Designing a minibinder for a pentapeptide repeat-containing protein from Rothia nasisuis

Target sequence: AYLVGADLAGAGLQGAHLEGANLGGAHLEGAQLVGADLAGANLGGAHLERAYLAAANLEEADLEGAHLERAYLWDVHLEGANLMDARLDKASFFDEFEENPQNPEVRGRIIDQLKASAILPAEDELLKAEGFDQTLVDEIIQAHKEEQAGKEE

Starting binder sequence: SGPERERAEELIAQIREKIRRGERGEIEDNDPDGWTDRAEALAKELIAAVKNAKSLSDAEKKRYKKLIHELKQDVSRTWGQLLLAKAAEEAAQ

Predicted starting complex, target first:
């Protein structure tokens, strides 16, 4: 679907089939995208502040420059996603009620989600995500580097 | 017990009232961000009240967890709709 610059703030899009959609620059602030299929979607520069993206499929999605501040991103699928210049201030990669970002299993799942991306956000943006400390960010970057090296074989 | 359950229910009622007023555009100073900050603060209090409750059963906590997620989603959705309404109002001027 062609939705460049669309005004979708607060839209109810739970489980929506948006594979390959062109949502560049779309206004998705506070959108309900739990479990949405956004595989291969263009979300470059999209406004996703406070969007509920839990369990969304973002495989191969282009999120370059996306505004993900305060977005809810636990259990997202980011394999092959482009997160270059994505903004992550207080974005949450864990369920605050059930999970503690200091728990090693929670940290491992966060690392697994982000290492699978094609391009990580900048280190200083990763440090802005909720509950991320330098140790976790270093582990994400190292795991991503190792994942990319394995792919070149 | 009664007091811990009563506190959780009171917070739920307050969050629901915030959402209801937000859905109607009845927010202070036409300030969606201020509205959201206050609603999220109540949600954080509710999370703490439920997690720290010694008298709530595991089943009750699981039920509150589901409700908390629904309320937080409603807050985010309503915030997005308030932004859209505010942008439309400004364009009309």
């Amino acid at each position: 679907a062609y939705l460049v610059g669309a005004d979708l703030a607060g839209a109810g899009l739970q489980g929506a089939h948006l594979e390959g959609a062109n949502l560049g620059g779309a206004h998705l602030e506070g959108a309900q995208l739990v479990g949405a299929d956004l595989a291969g979607a263009n979300l470059g520069g999209a406004h996703l502040e406070r969007a509920y993206l839990a369990a969304a499929n973002l495989e191969e999605a282009d999120l370059e420059g996306a505004h993900l501040e305060r977005a809810y991103l636990w259990d997202v699928h980011l394999e092959g996603a482009n997160l270059m210049d994505a903004r992550l201030d207080k974005a949450s990669f864990f369920d605050e009620f059930e999970e503690n970002p200091q728990n090693p299993e929670v940290r491992g799942r966060i690392i697994d989600q982000l290492k699978a991306s094609a391009i990580l956000p900048a280190e200083d943006e990763l440090l802005k995500a909720e509950g991320f400390d330098q140790t976790l960010v270093d582990e994400i970057i190292q795991a991503h580097k190792e994942e990319q090296a394995g792919k070149e074989e | 017990s009664g007091p811990e359950r009563e506190r959780a229910e009171e917070l739920i009622a307050q969050i629901r009232e915030k959402i209801r007023r937000g859905e109607r555009g009845e927010i202070e100073d036409n300030d969606p961000d201020g509205w959201t900050d206050r609603a999220e603060a109540l949600a954080k209090e509710l999370i703490a009240a439920v997690k720290n409750a010694k008298s709530l059963s595991d089943a009750e906590k699981k039920r509150y967890k589901k409700l908390i997620h629904e309320l937080k989603q409603d807050v985010s959705r309503t915030w997005g709709q308030l932004l859209l309404a505010k942008a439309a109002e400004e364009a009309a001027q």

The structures here are computed rather than measured, so every effect on binding should be read as a prediction.

Variant 1. In the starting design, binder K51 sits in helix 2 and rests against target F97. What does the replacement K51->I do? Prediction: Binding is predicted to be unchanged, and the starting design remains the running best. I51 also lies against F97, while binder K65 gains a salt bridge to target D95. The hydrocarbon part of lysine and the branched side chain of isoleucine probably cover the aromatic ring about equally well.

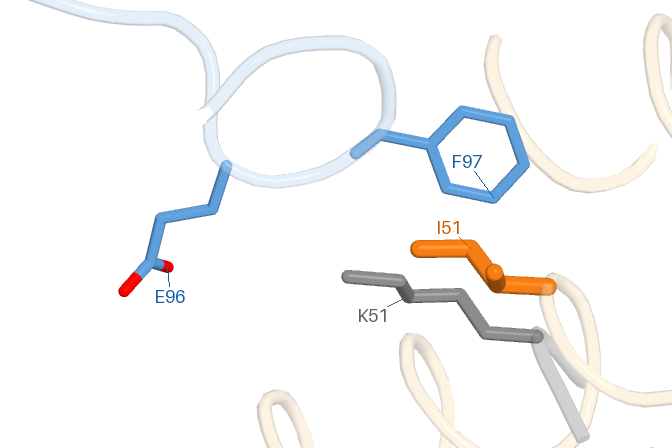
K51->I is shown near target E96 and F97, with the old side chain in gray, the new one in orange and the target's residues in blue. These views use one predicted model apiece and draw its polar contacts as dashes; the text counts only contacts that most of the models share.

Variant 2. Binder Q73, in helix 3, makes a backbone hydrogen bond to target Q32 and leans on both Q32 and Y52. How does Q73->R fare? Prediction: The replacement is predicted to be neutral and is not kept. R73 retains the hydrogen bond and the contact with Y52 but no longer packs against Q32. A backbone bond can survive a change of side chain, and arginine, long and polar at its tip, seems an adequate substitute for glutamine.

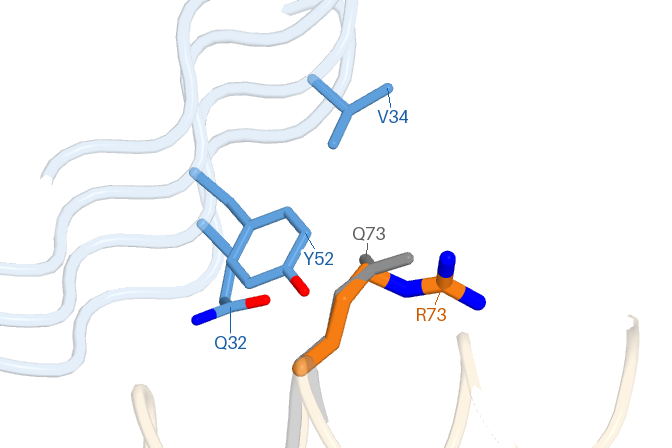
Q73->R is shown with target Q32, V34 and Y52.

Variant 3. Binder E40, in helix 2, forms a salt bridge with target R50. What follows from E40->G? Prediction: This is expected to reduce affinity sharply, so the running best stands. The binder can no longer be placed on the target with confidence, which leaves no new contacts to interpret. Glycine removes a negative charge near R50 and also makes a helix more flexible, and either effect could contribute.

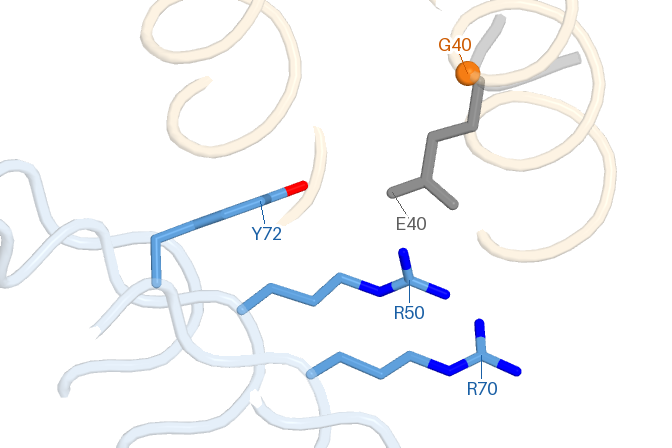
E40->G is shown with target R50, R70 and Y72.

Variant 4. With the salt bridge from binder E40 to target R50 still present in the running best, what is the effect of E40->D? Prediction: Predicted binding is unchanged, and E40 stays. Aspartate is shorter by a methylene group and only grazes R50. The direct bridge therefore appears dispensable, which suggests that glycine fared badly because it removed the nearby charge altogether, loosened the helix, or both.

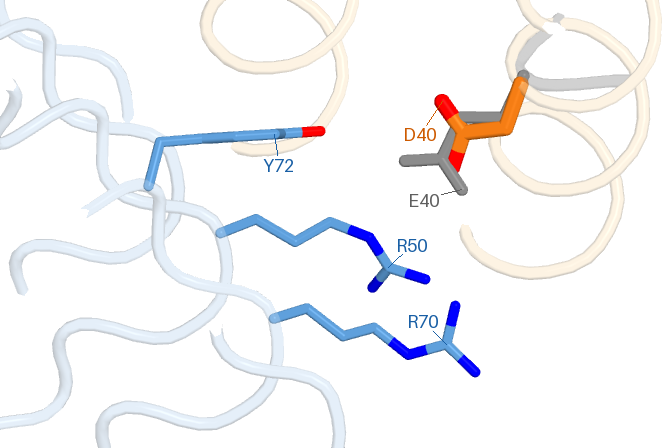
E40->D is shown with target R50, R70 and Y72.

Variant 5. Binder K72, in helix 3, lies against target Y52 and Y72 and forms a salt bridge with target E96. How does the complex respond to K72->M? Prediction: No change in affinity is expected, and the replacement is set aside. M72 cannot form the salt bridge and makes only faint contact with the tyrosines. Elsewhere, binder D33 pairs with target R50 and binder D37 with target R70. These new salt bridges may offset the loss.

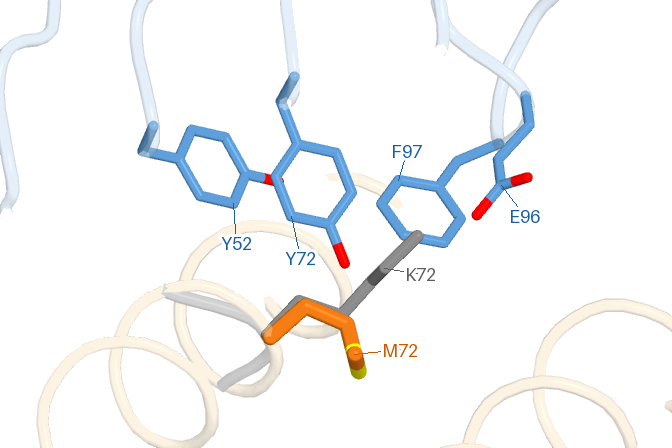
K72->M is shown with target Y52, Y72, E96 and F97.

Variant 6. Binder L84, toward the end of helix 3, touches target D7. What happens with L84->K? Prediction: The replacement is predicted to strengthen binding, and this variant becomes the running best. K84 keeps the contact with D7 and adds a hydrogen bond to its backbone, while binder Q81 now meets target G10. Lysine offers a hydrocarbon stem for packing and an amino group that can donate hydrogen bonds, which probably suits this acidic loop better than leucine does.

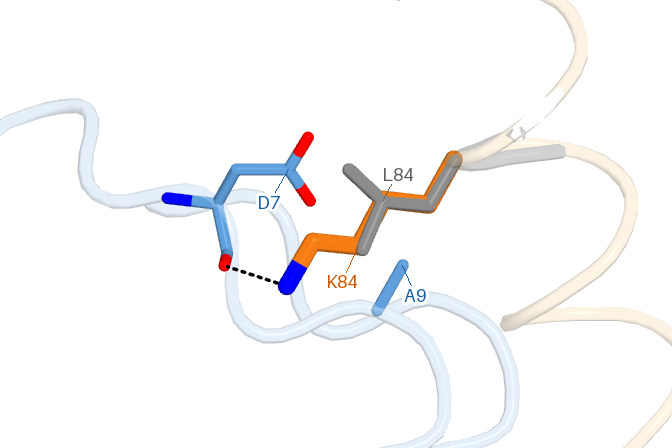
L84->K is shown with target D7 and A9.

Variant 7. Binder R77, in helix 3, packs against target G10 and Q32. What is the consequence of R77->I? Prediction: Predicted binding is reduced, so R77 is retained. I77 still reaches both residues, but its neighbors lose ground: binder W79 parts from target G30, binder Q81 parts from target G10, and binder K84 loses its hydrogen bond to the backbone of target D7. The shorter, branched side chain may change how this stretch of helix sits on the target.

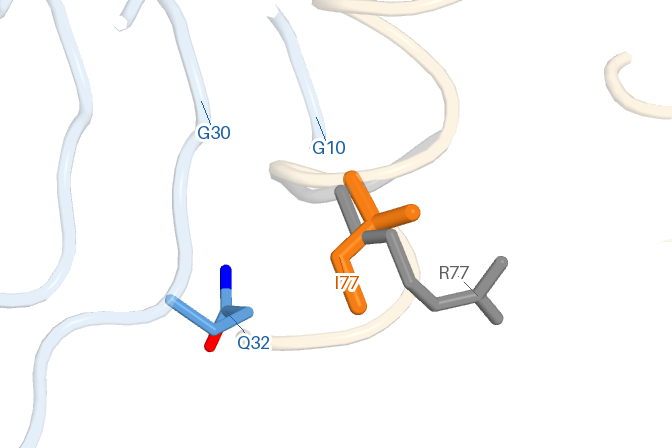
R77->I is shown with target G10, G30 and Q32.

Variant 8. Binder A41, in helix 2, has no consistent contact with the target. What does A41->S do? Prediction: The predicted effect is neutral, and A41 stays. S41 makes no lasting contact either. A small added hydroxyl group with no partner on the target would be expected to matter little.

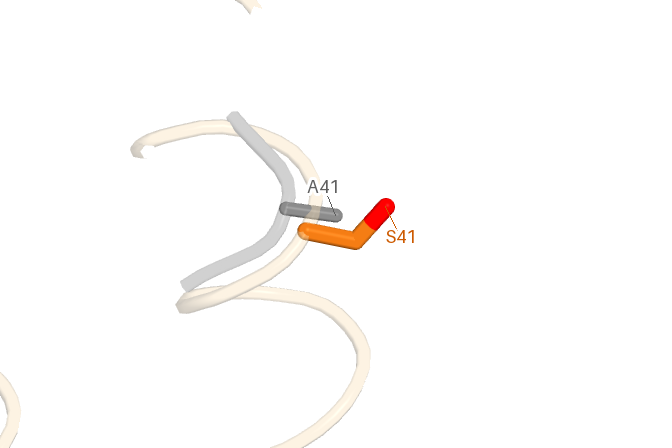
A41->S is shown, with no target residue near enough to be drawn.

Variant 9. Binder D37, in helix 2, forms a salt bridge with target R50. In helix 3, binder S76 hydrogen-bonds to the backbone of the same arginine, and binder L83 rests on target E29. How do D37->N, S76->N and L83->Y fare together? Prediction: The combination is predicted to be strongly deleterious, and none of it is carried forward. No reliable bound arrangement emerges. N37 gives up a charge, N76 puts a larger group beside the target's backbone, and Y83 adds a bulky ring. Any of these could be responsible, and this variant cannot separate them.

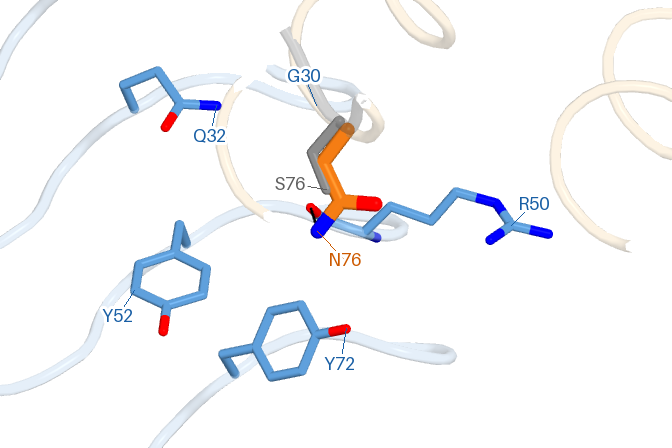
S76->N, one of this variant's replacements, is shown with target G30, Q32, R50, Y52 and Y72.

Variant 10. Binder G25 lies in a loop with no regular target contact. In helix 2, binder T36 touches target R50, and binder I47 touches target E96 and F97. What is the joint effect of G25->Y, T36->V and I47->V? Prediction: Predicted binding is improved, and all three replacements enter the running best. Y25 makes no steady contact, and V36 and V47 meet the same residues as their predecessors. Binder E40 now also packs against target R50, while binder K44 loses its salt bridge to target E96. Helix 2 may settle more comfortably, but the contacts do not clearly explain the gain, and no single replacement can be credited.

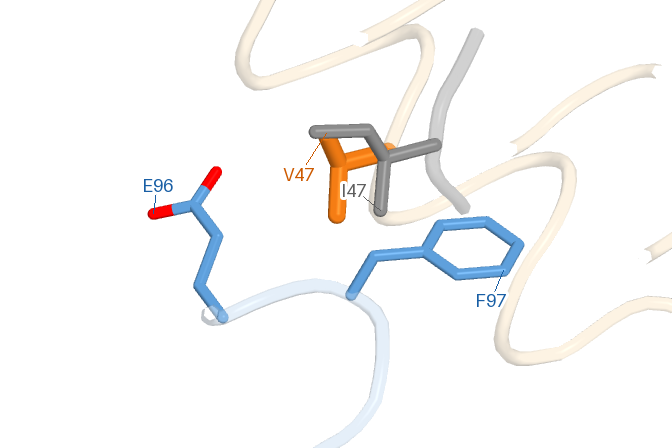
I47->V, one of this variant's replacements, is shown with target E96 and F97.

Variant 11. In the running best, binder S76 sits against target R50 and hydrogen-bonds to its backbone. What does S76->H do? Prediction: The replacement is predicted to weaken binding greatly and is dropped. H76 contacts target R50, Y52 and Y72, but the hydrogen bond is gone, and binder K65 no longer packs against target E98. Touching more residues need not mean fitting better. The site probably favors a small side chain that can bond to the backbone at close range, an idea that fits the result with N76 in variant 9, although that change was not tested alone.

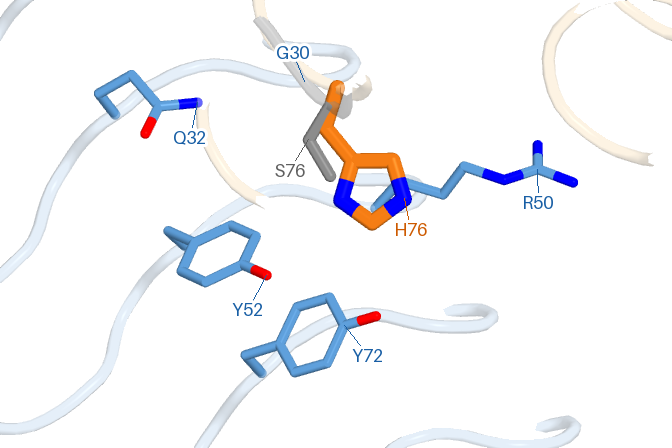
S76->H is shown with target G30, Q32, R50, Y52 and Y72.

Variant 12. Binder V50, in helix 2, is one of the side chains resting on target F97. How does V50->T compare? Prediction: Predicted binding stays about the same, so V50 remains. T50 only brushes F97, while binder S76 gains contact with target Y52. Threonine has nearly the shape of valine, with a hydroxyl in place of a methyl, and the other binder residues around F97 may make this weaker contact affordable.

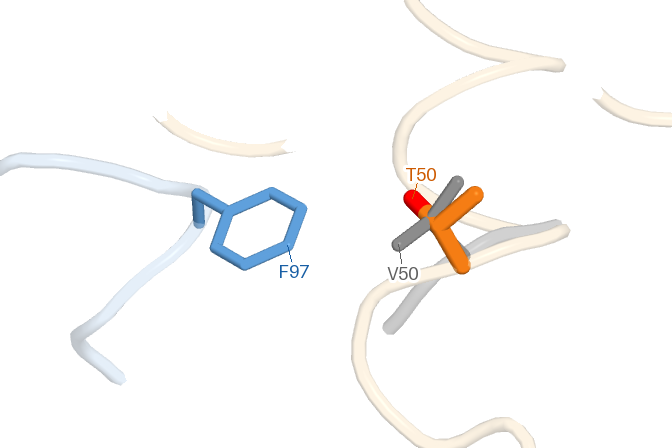
V50->T is shown with target F97.

Variant 13. Binder K65, in helix 3, lies against target F97 and E98 and forms a salt bridge with E98. What comes of K65->G? Prediction: The replacement is expected to enhance affinity, making this the new running best. G65 has only slight contact with F97 and no salt bridge, and binder S76 now touches target Y52. The lost contacts cannot themselves explain a gain. One possibility is that removing the long side chain gives the target's F97 loop room to settle, while an exposed salt bridge contributed little in the first place.

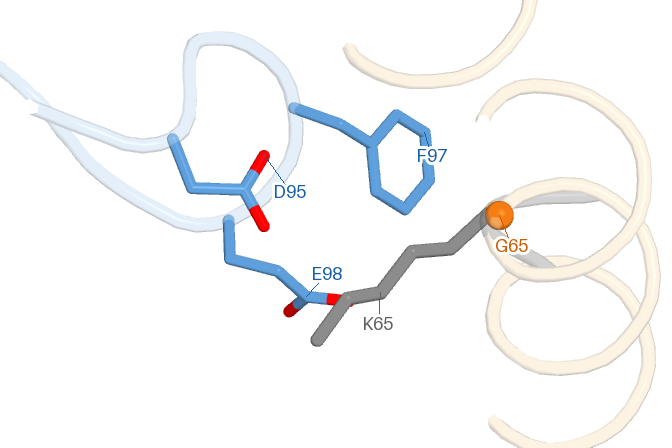
K65->G is shown with target D95, F97 and E98.

Variant 14. In the current running best, binder K51 hydrogen-bonds to the backbone of target E96 and E99. What is the effect of K51->E? Prediction: The predicted effect is negative, and K51 is kept. E51 rests on target F97 without either hydrogen bond. A carboxylate cannot donate to backbone carbonyls, and it brings negative charge to an already acidic loop. Isoleucine was tolerated here in variant 1, but it is uncharged, and at that stage the lysine was not making these bonds.

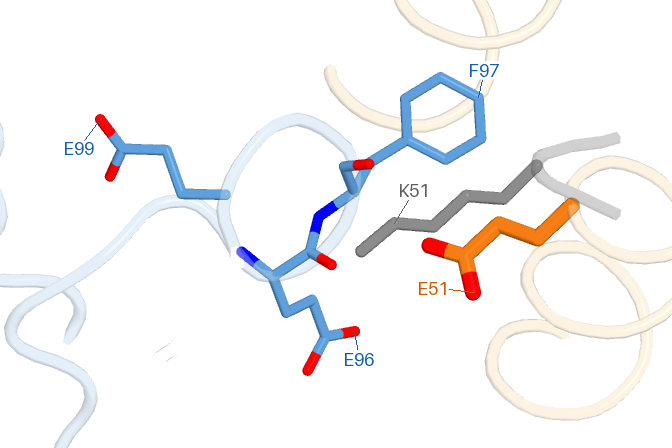
K51->E is shown with target E96, F97 and E99.

Variant 15. Binder G65 scarcely reaches target F97. How does G65->L fare? Prediction: This is predicted to weaken binding, so G65 stays. L65 does pack against F97, but binder K51 loses its hydrogen bond to the backbone of target E99. Both lysine and leucine compare poorly with glycine here, which suggests that bulk at this position keeps the target's loop from its most favorable fit.

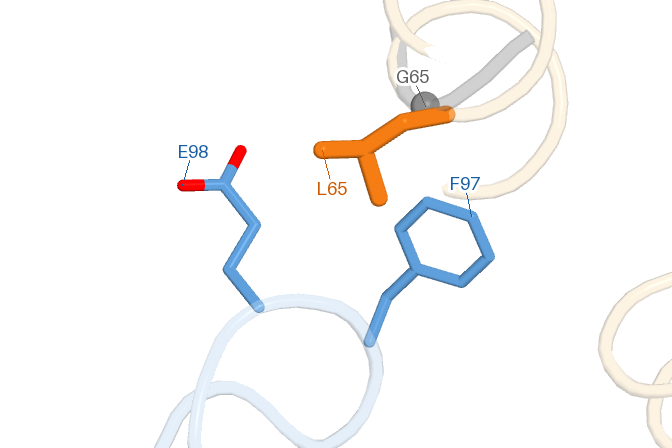
G65->L is shown with target F97 and E98.

Variant 16. Binder Q73 still has its backbone hydrogen bond to target Q32 and its contacts with Q32 and Y52. What does Q73->L do? Prediction: The replacement is predicted to be deleterious and is not adopted. L73 preserves those interactions, but nearby binder H69 loses its hydrogen bond to target D95 and comes to rest against target Y52. Since arginine was tolerated in variant 2, the position may prefer a flexible side chain with a polar tip, whereas branched leucine may disturb H69.

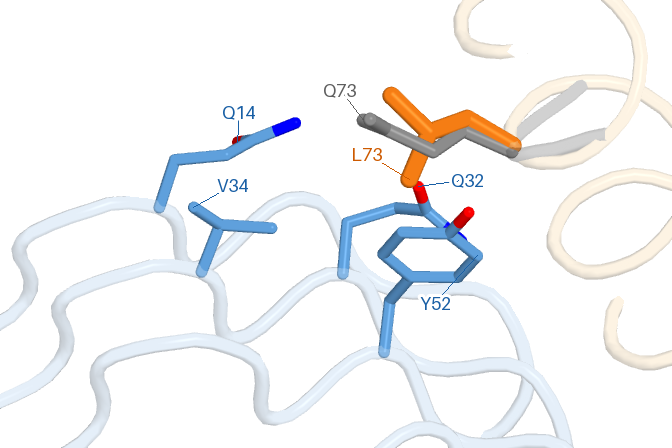
Q73->L is shown with target Q14, Q32, V34 and Y52.

The best design overall is variant 13, which carries G25->Y, T36->V, I47->V, K65->G and L84->K. Its predicted binding is greatly improved over that of the starting design, and its interface is modeled with confidence.

Final binder sequence: SGPERERAEELIAQIREKIRRGERYEIEDNDPDGWVDRAEALAKELVAAVKNAKSLSDAEKKRYGKLIHELKQDVSRTWGQLLKAKAAEEAAQ

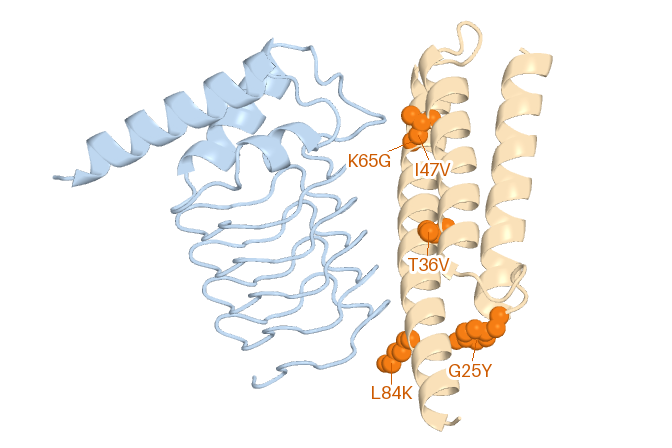
The whole final complex is shown with the target in pale blue, the binder in pale orange and the side chains that differ from the start as orange spheres.

The predictions favor a binder that lays helices 2 and 3 across the target's loops. Around target R50, they favor acidic side chains: binder D37 and E40 both pair with it, and E40 also pairs with target R70. Position 40 accepts aspartate, but glycine should be avoided there. Binder S76 bonds to the backbone of target R50 and is best kept small and polar. Binder V36 and W79 add packing around the same arginine, and W79 and L83 cover target E29, though none of these was varied alone.

Around target F97, the predictions favor modest hydrophobic side chains at binder positions 47, 50 and 68, with threonine tolerated at 50. They favor glycine over lysine or leucine at 65, and lysine over glutamate at 51, where it bonds to the backbone of the acidic loop. Binder H69 and K72 meet target D95 and E96, although methionine is tolerated at 72.

Farther along helix 3, the predictions favor long side chains with polar tips: glutamine or arginine at binder position 73 by target Q32 and Y52, arginine at 77 by target G10 and Q32, and lysine at 84 by target D7. Leucine or isoleucine in their place is predicted to bind less well even when it touches the same residues, so the changes to avoid are those that keep or add packing at the cost of nearby hydrogen bonds.